The starting design was a 119-residue nanobody set against small ribosomal subunit protein eS24 from the TACK group of archaea.

Target sequence: MEEAIEVVSKVSRKSIPRREYEIKVKHAGRGIPSRAELRKMLIPNLRENPDTTVIVKILGETGLQESKVIVHAYDDRGVMELFEPGHVLRKNFQIEEKEGEEGDKG

Starting nanobody: QVQLVESGGGLVQPGGSLRLSCAASGFTVYDYNMYWVRQAPGKGPEWLSHMFAYSDETKYTDSVKGRFTISRDNAKNTLYLQMNSLKPDDTAVYYCVAENPDYPEDIYWGQGTQVTVSS

A model of the two together, with the target as the first chain:
């Protein structure tokens, strides 16, 4: 994969115990990468624990060569499960193989 | 001006119940991520429960699951925490916390209400 990754910002919250990342991903002539593909590409690059890290949003537009990806990383799974909505957790951890095709129902 | 005012704390015996209220002004509670957090003497803050913005979804930490219930009354712009089967370990100052999901630096804490569980 030849996608270029730029970490636009990283914020460690004082009150809410998580790190928040804003990342640009260039997807050279391809559509927006799936959440599963982004997890495999981004989480090791951020040096975060995949079991306590979620991709929250993927923001792209038709015709753009890049997408903005919002990532939340935690030190503890119980804390992550307290803060993240169920649909985010399901898309990151209980991914049905048709996730990209079924998409966001909301 | 955003304001959160907790009430309903007090002294209660083990096994008892209390209902905490958090009256909000300056924003709509439905539009914010709303939390209950407690801080016991000599301990860091413990995040207990979350009522999600724009949703009826709720989450609880393991220490309070099955005993505490978060709820929201949008007409009164008020958040609640029903606390049942209280234990001495539940003794703490309880805070209502509001987070704007679109502006995460907009996070607000109430002044807190003391809950004491003692024989």
């Amino acid at each position: 994969m030849e996608e270029a990754i730029e970490v636009v910002s990283k914020v460690s919250r004082k009150s809410i115990p998580r790190r928040e990342y804003e990342i640009k991903v260039k997807h050279a002539g391809r559509g927006i990468p799936s959440r599963a593909e982004l997890r495999k590409m981004l989480i090791p690059n951020l040096r975060e624990n995949p079991d306590t890290t979620v991709i929250v949003k993927i923001l792209g537009e038709t015709g753009l060569q890049e997408s903005k990806v919002i990532v939340h990383a935690y030190d503890d799974r119980g804390v992550m499960e307290l803060f993240e909505p169920g649909h985010v957790l399901r898309k990151n951890f209980q991914i049905e193989e048709k996730e990209g095709e079924e998409g966001d129902k909301g | 001006q955003v304001q959160l005012v907790e009430s309903g704390g007090g002294l209660v015996q083990p096994g008892g119940s209390l209902r905490l209220s958090c009256a909000a002004s300056g924003f709509t509670v439905y539009d914010y991520n709303m939390y209950w957090v407690r801080q016991a003497p000599g301990k860091g803050p413990e995040w207990l429960s979350h009522m999600f913005a724009y949703s009826d979804e709720t989450k609880y930490t393991d220490s309070v699951k099955g005993r505490f219930t978060i709820s929201r009354d949008n007409a009164k712009n008020t958040l609640y925490l029903q606390m049942n089967s209280l234990k001495p370990d539940d003794t703490a100052v309880y805070y209502c916390v509001a987070e704007n999901p679109d502006y995460p630096e907009d996070i607000y804490w109430g002044q807190g209400t003391q809950v004491t569980v003692s024989s």

All structures, and all judgements of whether a mutation raised, lowered or preserved binding, were computed rather than measured. Numbering is sequential along each chain, with no antibody scheme.

The nanobody sat across two stretches of the target. At the first, a helix end and loop spanning Leu82 to Gly86, binder residues Tyr35, Trp47, His50 and Phe52 gathered around target Phe83, with the binder's Glu57 and Lys59 alongside. At the second, binder Trp47 hydrogen-bonded to the backbone of target Ser15, while binder Trp47, Glu99 and Ile107 touched target Ile16. Glu99 also formed a salt bridge with target Arg18.

Each design was made from the best one so far, called the template. All mutations were in the binder.

## Design 1: Tyr52

The first mutation was tyrosine in place of Phe52 in CDR2, and the computed verdict was strongly destabilizing for binding. Phe52 had rested against target Phe83, Glu84 and Pro85, whereas the mutant could not be placed reliably. The added hydroxyl may have been hard to accommodate there.

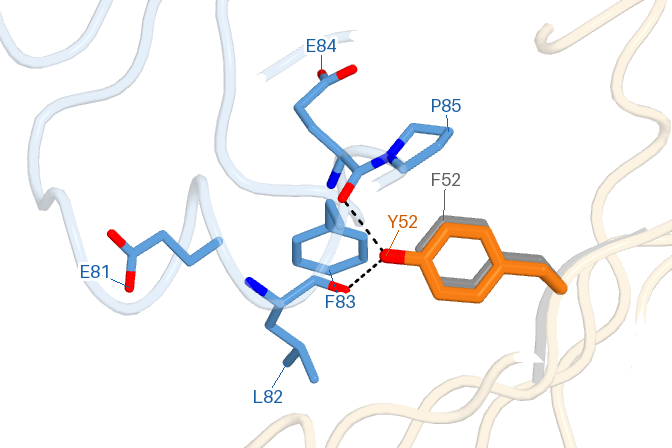
Tyrosine (orange) in place of Phe52 (gray), with target Glu81 through Pro85 in blue. In every panel, a dashed line is a polar contact in that particular model; some don't hold up in repeat predictions, and the text doesn't count them.

## Design 2: His52

With histidine in place of Phe52, the nanobody was predicted to bind far more loosely. No dependable binding geometry emerged. Like tyrosine, histidine brings polar atoms, which plausibly suited the hydrocarbon rings of target Phe83 and Pro85 poorly.

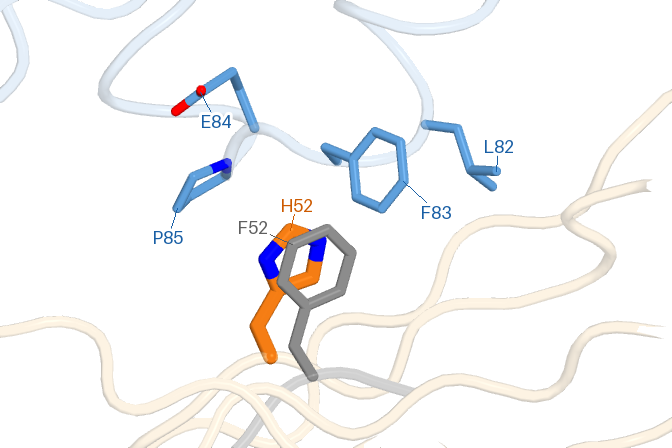
Histidine in place of Phe52, with target Leu82 through Pro85.

## Design 3: Ile50

For the design with isoleucine in place of His50, modelled binding deteriorated sharply. This CDR2 histidine had touched target Phe83 and hydrogen-bonded to the backbone of target Leu82. An isoleucine side chain cannot make that bond, a possible cause, although the mutant's placement was too uncertain to tell.

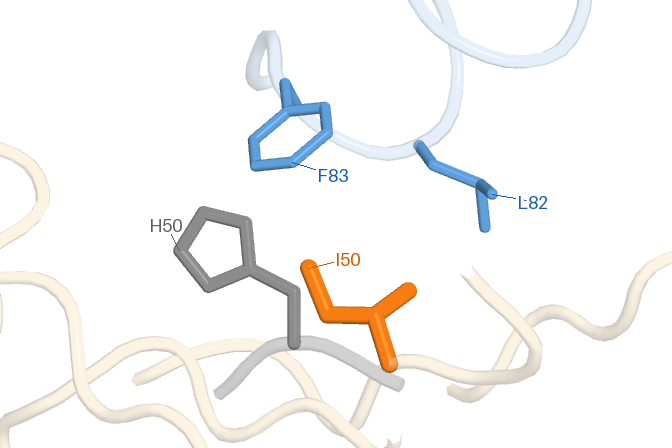
Isoleucine in place of His50, with target Leu82 and Phe83.

## Design 4: Leu52

Introducing leucine in place of Phe52 greatly lowered predicted affinity. The mutant had no convincing fit to compare with the old contacts along target Phe83 to Pro85. Since leucine is nonpolar too, hydrophobicity alone was apparently not enough, and shape probably mattered.

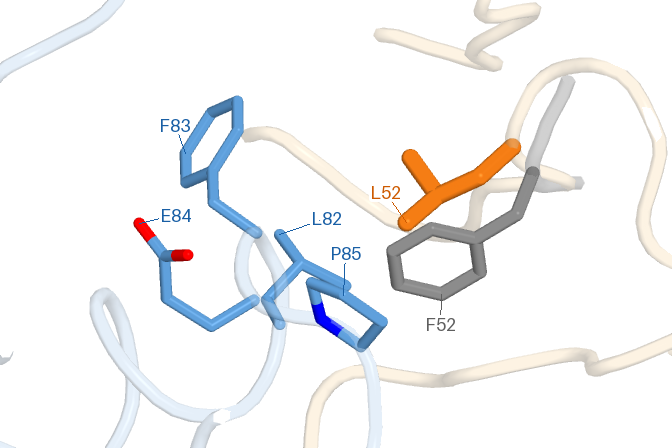
Leucine in place of Phe52, overlaid on the template's pose, with target Leu82 through Pro85.

## Design 5: Arg35 and Tyr50

Swapping in arginine for Tyr35 in CDR1 and tyrosine for His50 was expected to leave a much weaker binder. Both original residues had touched target Phe83, and the double mutant found no reliable orientation. A charge beside that ring or the loss of histidine's backbone bond could have been responsible, but the two were not separated.

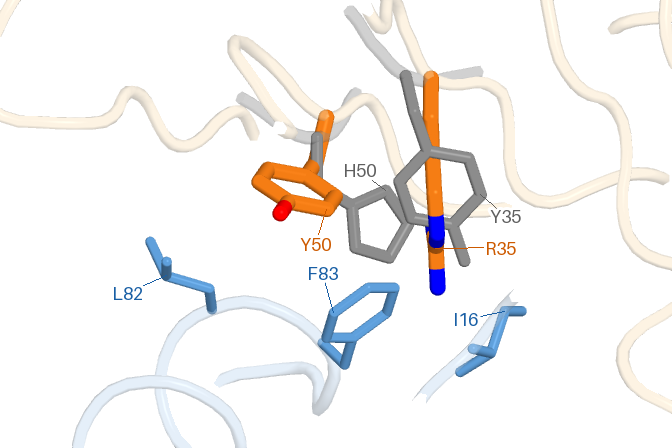
Arginine in place of Tyr35 and tyrosine in place of His50, with target Ile16, Leu82 and Phe83.

## Design 6: Asp107

Aspartate in place of Ile107 in CDR3 was computed to stabilize binding. Isoleucine had simply leaned on target Ile16. Aspartate instead formed a salt bridge with target Arg13 and lay against target Ser15, hydrogen-bonding to it. Binder Tyr35 also gained hydrogen bonds to that serine's backbone and side chain, plus contact with target Ile16.

A short carboxylate seemed to suit this loop, whose positive charge and hydroxyl a hydrocarbon could not pair with. This design became the template.

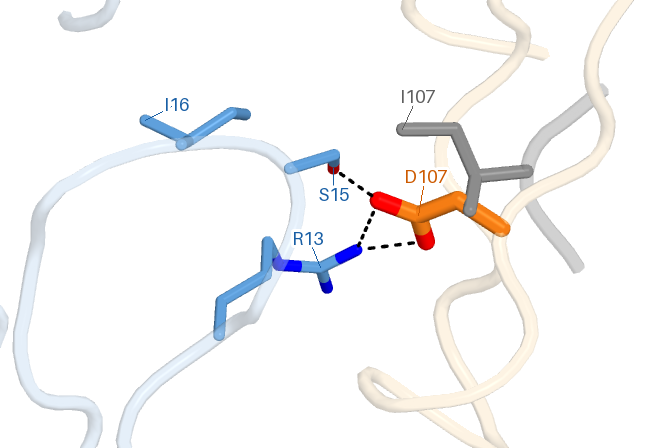
Aspartate in place of Ile107, with target Arg13, Ser15 and Ile16.

## Design 7: Arg57

With arginine in place of Glu57 in CDR2, the nanobody was predicted to bind more loosely. Glutamate had lain against target Pro85 and hydrogen-bonded to the backbone of target Gly86. Arginine touched target Glu102 instead, while binder Trp47 picked up target Val79. Those contacts apparently did not repay the loss at the loop, where a carboxylate can accept a backbone hydrogen bond and arginine's side chain cannot.

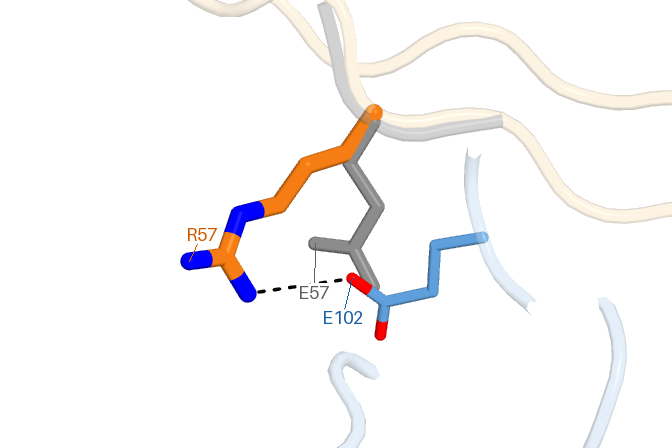
Arginine in place of Glu57, with the template overlaid on the new pose and target Glu102 drawn.

## Design 8: Ala35 and Tyr50

For alanine in place of Tyr35 together with tyrosine in place of His50, modelled binding deteriorated badly. Ala35 kept none of the old tyrosine's hydrogen bonds to target Ser15 or its contacts with target Ile16 and Phe83. Tyr50 still reached Phe83 but lost both the bond and the packing with target Leu82. Binder Trp47 also lost contact with target Pro17, and binder Asp107 no longer lay against Ser15. Both patches suffered, and neither mutation could be blamed alone.

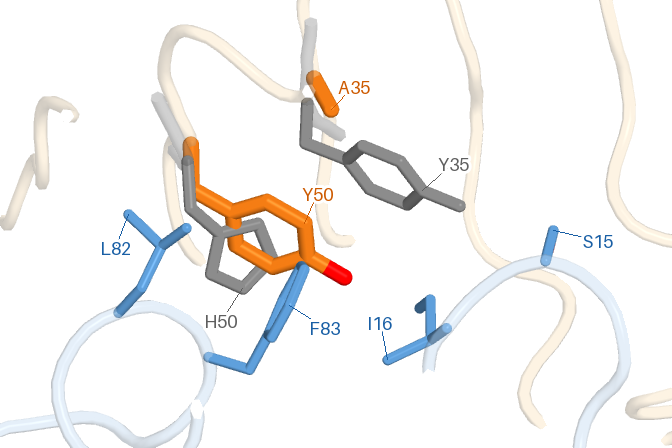
Tyrosine in place of His50 and alanine in place of Tyr35, with target Ser15, Ile16, Leu82 and Phe83.

## Design 9: Tyr50 and Asn56

Introducing tyrosine in place of His50 and asparagine in place of Asp56 lowered predicted affinity by a wide margin. Tyr50 again kept target Phe83 while giving up target Leu82 and its backbone bond. Position 56, also in CDR2, had no lasting contact before or after. That made position 50 the likelier suspect, though the pair did not isolate it.

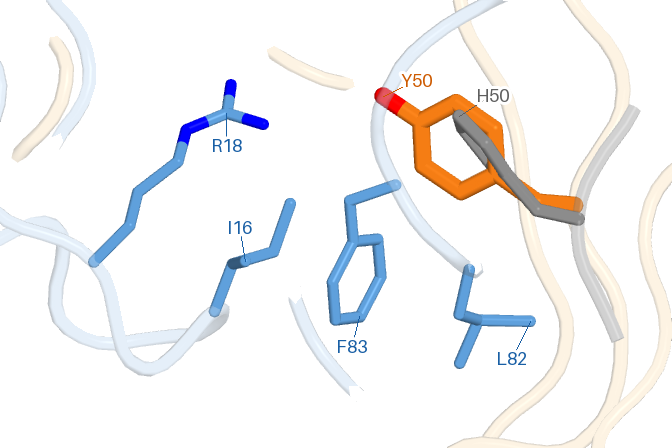
Tyrosine in place of His50, with target Ile16, Arg18, Leu82 and Phe83.

## Design 10: Leu35

Swapping in leucine for Tyr35 gave a far weaker predicted binder. Leucine still touched target Phe83, but lost target Ile16 and the hydrogen bonds to target Ser15. This single mutation suggested that tyrosine's long ring and hydroxyl, which linked the two patches in this template, offered more than nonpolar contact alone.

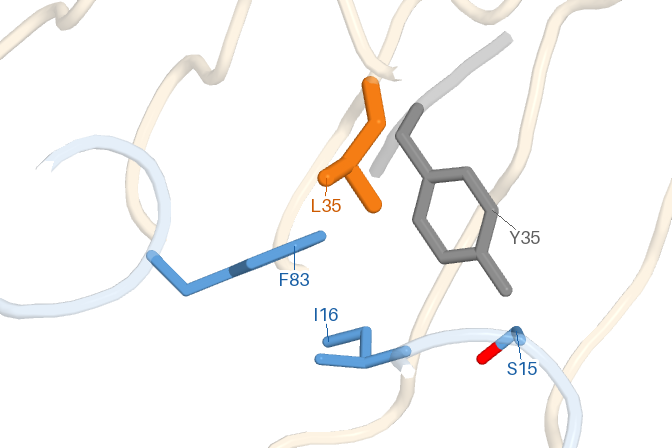
Leucine in place of Tyr35, with target Ser15, Ile16 and Phe83.

## Design 11: Lys57 and Asp99

The mutations were lysine in place of Glu57 and aspartate in place of Glu99 in CDR3, and the computed verdict was strongly destabilizing. No trustworthy complex resulted. Lysine reversed the charge beside target Pro85 and Gly86, while aspartate shortened the side chain that had reached target Ile16 and Arg18. Either or both could have mattered.

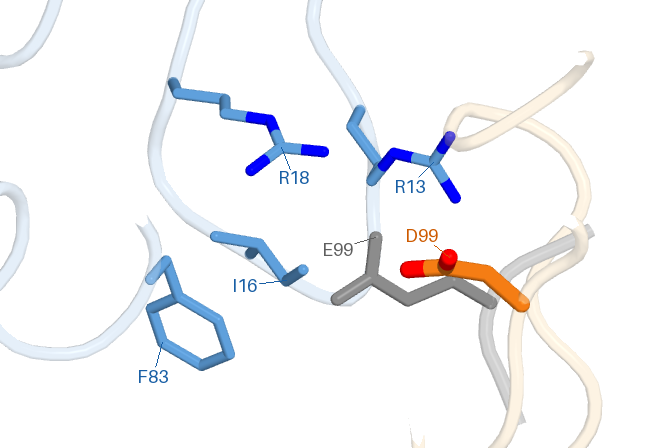
Aspartate in place of Glu99, overlaid on the template's pose, with target Arg13, Ile16, Arg18 and Phe83.

## Design 12: Ser103 and Ala104

With serine in place of Tyr103 and alanine in place of Pro104, both in CDR3, the nanobody was predicted to bind more tightly. Tyr103 had made no consistent contact, whereas Ser103 hydrogen-bonded through its backbone to target Arg13. Ala104 kept proline's contacts with target Val11 and Arg13 and added a backbone-to-backbone bond with target Lys14. At target Ser15, binder Trp109 gained a hydrogen bond, while binder Tyr35 lost its bond to the side chain and binder Trp47 lost its packing.

Replacing proline frees a backbone NH and loosens the loop, which may have helped the chains pair up, but the credit belonged to the mutations jointly. Both joined Asp107 in the template.

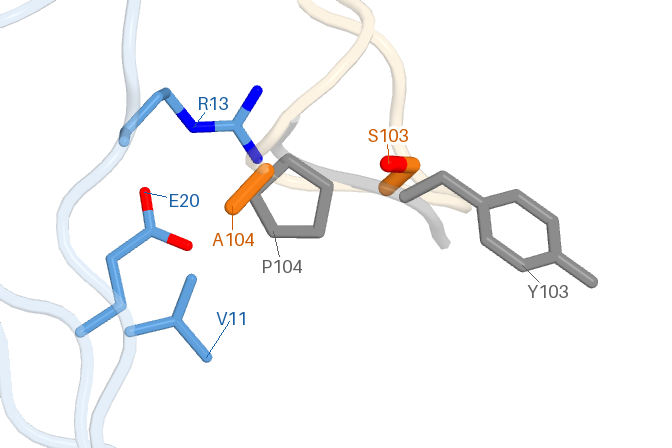
Alanine in place of Pro104 and serine in place of Tyr103, with target Val11, Arg13 and Glu20.

## Design 13: Asp100

For aspartate in place of Asn100 in CDR3, modelled binding deteriorated. Asn100's backbone had hydrogen-bonded to target Arg13, but aspartate held no stable contact. Binder Tyr35 and Trp47 lost their bonds to the backbone of target Ser15, and Tyr35 left target Ile16. A new salt bridge from binder Glu99 to Arg13 and renewed Trp47 packing against Ser15 apparently did not compensate. The extra charge may have rearranged the loop.

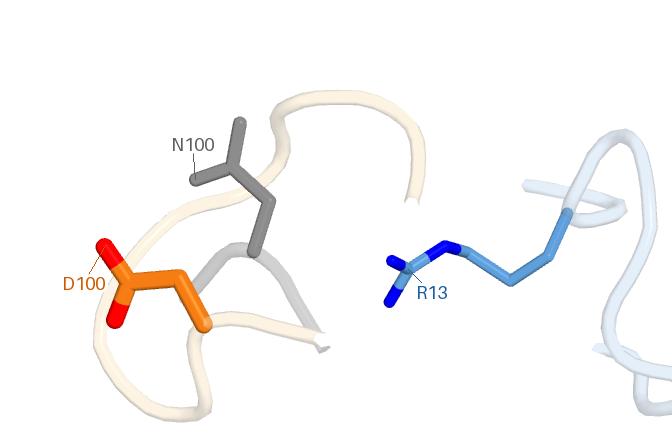
Aspartate in place of Asn100, with target Arg13.

## Design 14: Gln35 and Thr107

Introducing glutamine in place of Tyr35 and threonine in place of Asp107 cut predicted affinity steeply. The pair removed both the ring touching target Ile16 and Phe83 and the charge paired with target Arg13. With no credible placement and both mutations made together, their shares of the loss remained unknown.

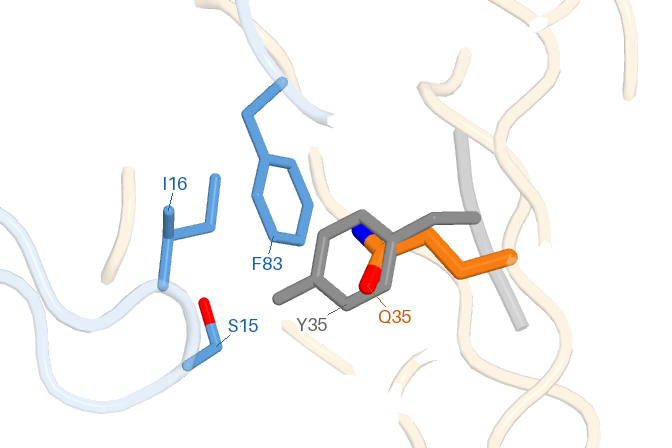
Glutamine in place of Tyr35, with target Ser15, Ile16 and Phe83.

## Design 15: Val52

Swapping in valine for Phe52 was expected to leave a stronger binder. Valine kept only target Pro85, giving up target Phe83 and Glu84, but binder His50 gained a hydrogen bond to the Phe83 backbone. Binder Trp47 regained packing against target Ser15, although it and binder Tyr35 lost their bonds to that serine's backbone, and Tyr35 lost target Ile16.

A compact nonpolar residue may have let His50 settle closer to the target backbone. The contacts did not fully explain the contrast with leucine, which is longer and had been tried on an earlier template. Val52 was carried forward.

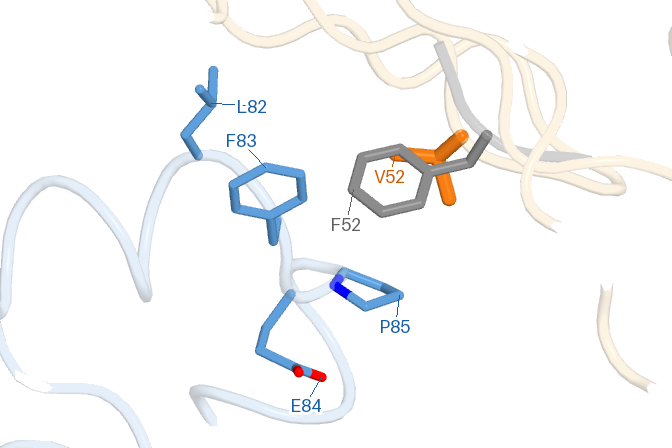
Valine in place of Phe52, with target Leu82 through Pro85.

## Design 16: Pro56

Proline in place of Asp56 was computed to be roughly neutral for binding. Neither residue engaged the target consistently, and CDR2 seemed to tolerate the stiffer backbone. The template kept aspartate.

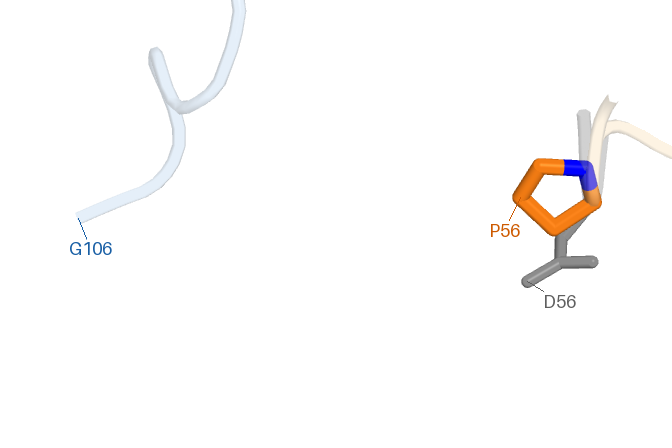
Proline in place of Asp56, with target Gly106.

## Design 17: Glu56

With glutamate in place of Asp56, the nanobody was predicted to bind about as well as the template. The longer side chain kept the charge and still found no regular partner on the target, so it was not adopted.

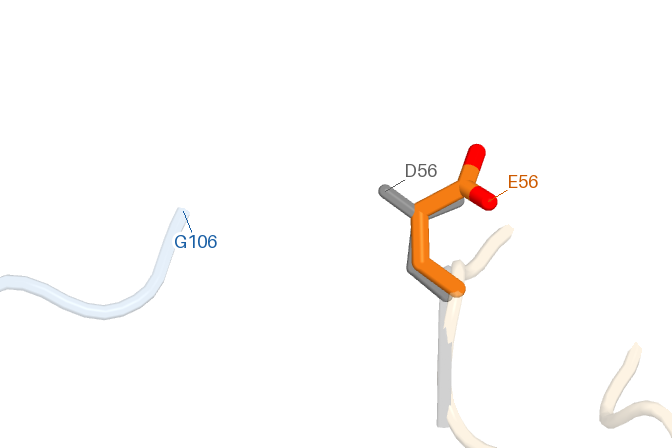
Glutamate in place of Asp56, with target Gly106.

## Design 18: Glu35

For glutamate in place of Tyr35, modelled binding deteriorated severely. In this template Tyr35 touched only target Phe83, yet the mutant could not be positioned with any certainty. Trading an aromatic neighbour of Phe83 for a carboxylate, which is costly to bury, was a plausible cause.

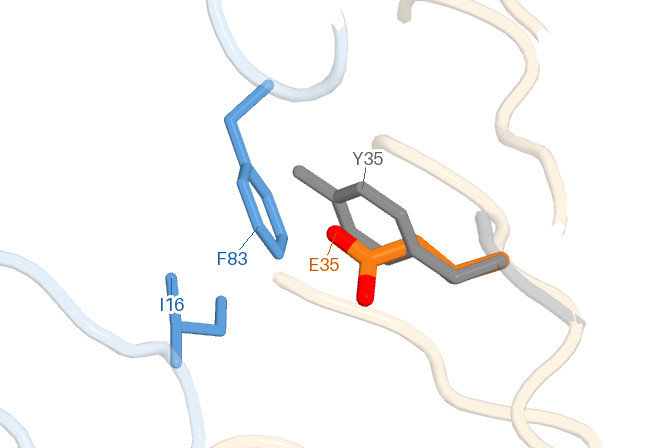
Glutamate in place of Tyr35, overlaid on the template's pose, with target Ile16 and Phe83.

## The best design and what the target favored

Design 15 was the best overall, carrying Val52, Ser103, Ala104 and Asp107. It was predicted to bind far better than the start, with a confidently modelled interface.

Final nanobody: QVQLVESGGGLVQPGGSLRLSCAASGFTVYDYNMYWVRQAPGKGPEWLSHMVAYSDETKYTDSVKGRFTISRDNAKNTLYLQMNSLKPDDTAVYYCVAENPDSAEDDYWGQGTQVTVSS

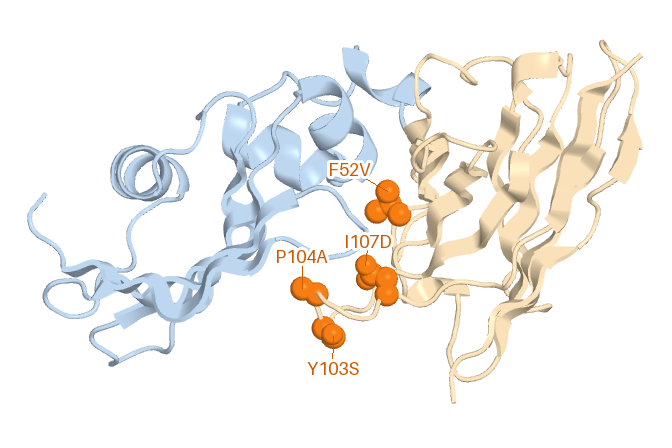
The whole final complex, with the target pale blue, the binder pale orange and side chains that differ from the start as orange spheres.

Around target Phe83, the predictions favored aromatic packing from binder Tyr35 and Trp47, bordered by side chains that hydrogen-bond to the target backbone. Binder His50 did so at target Leu82 and Phe83, binder Glu57 at target Gly86, and binder Lys59 at target Glu81 and Glu84. Trp47 and Lys59 were never varied, so their case rested on contacts alone. At binder position 52, a small nonpolar valine against target Pro85 did best.

Along target Val11 to Arg18, the predictions favored acidic side chains and an accessible CDR3 backbone. Binder Asp107 paired with target Arg13, and binder Glu99 with target Arg18, despite the nearby like charge of target Glu20. Binder Asn100 and the small Ser103 and Ala104 supplied backbone bonds to target Arg13 and Lys14, while binder Trp109 held target Ser15.

Binder position 56 tolerated proline and glutamate without gain. The predictions argued against replacing Tyr35 or His50, a positive charge at 57, aspartate at 100, and tyrosine, histidine or leucine at 52.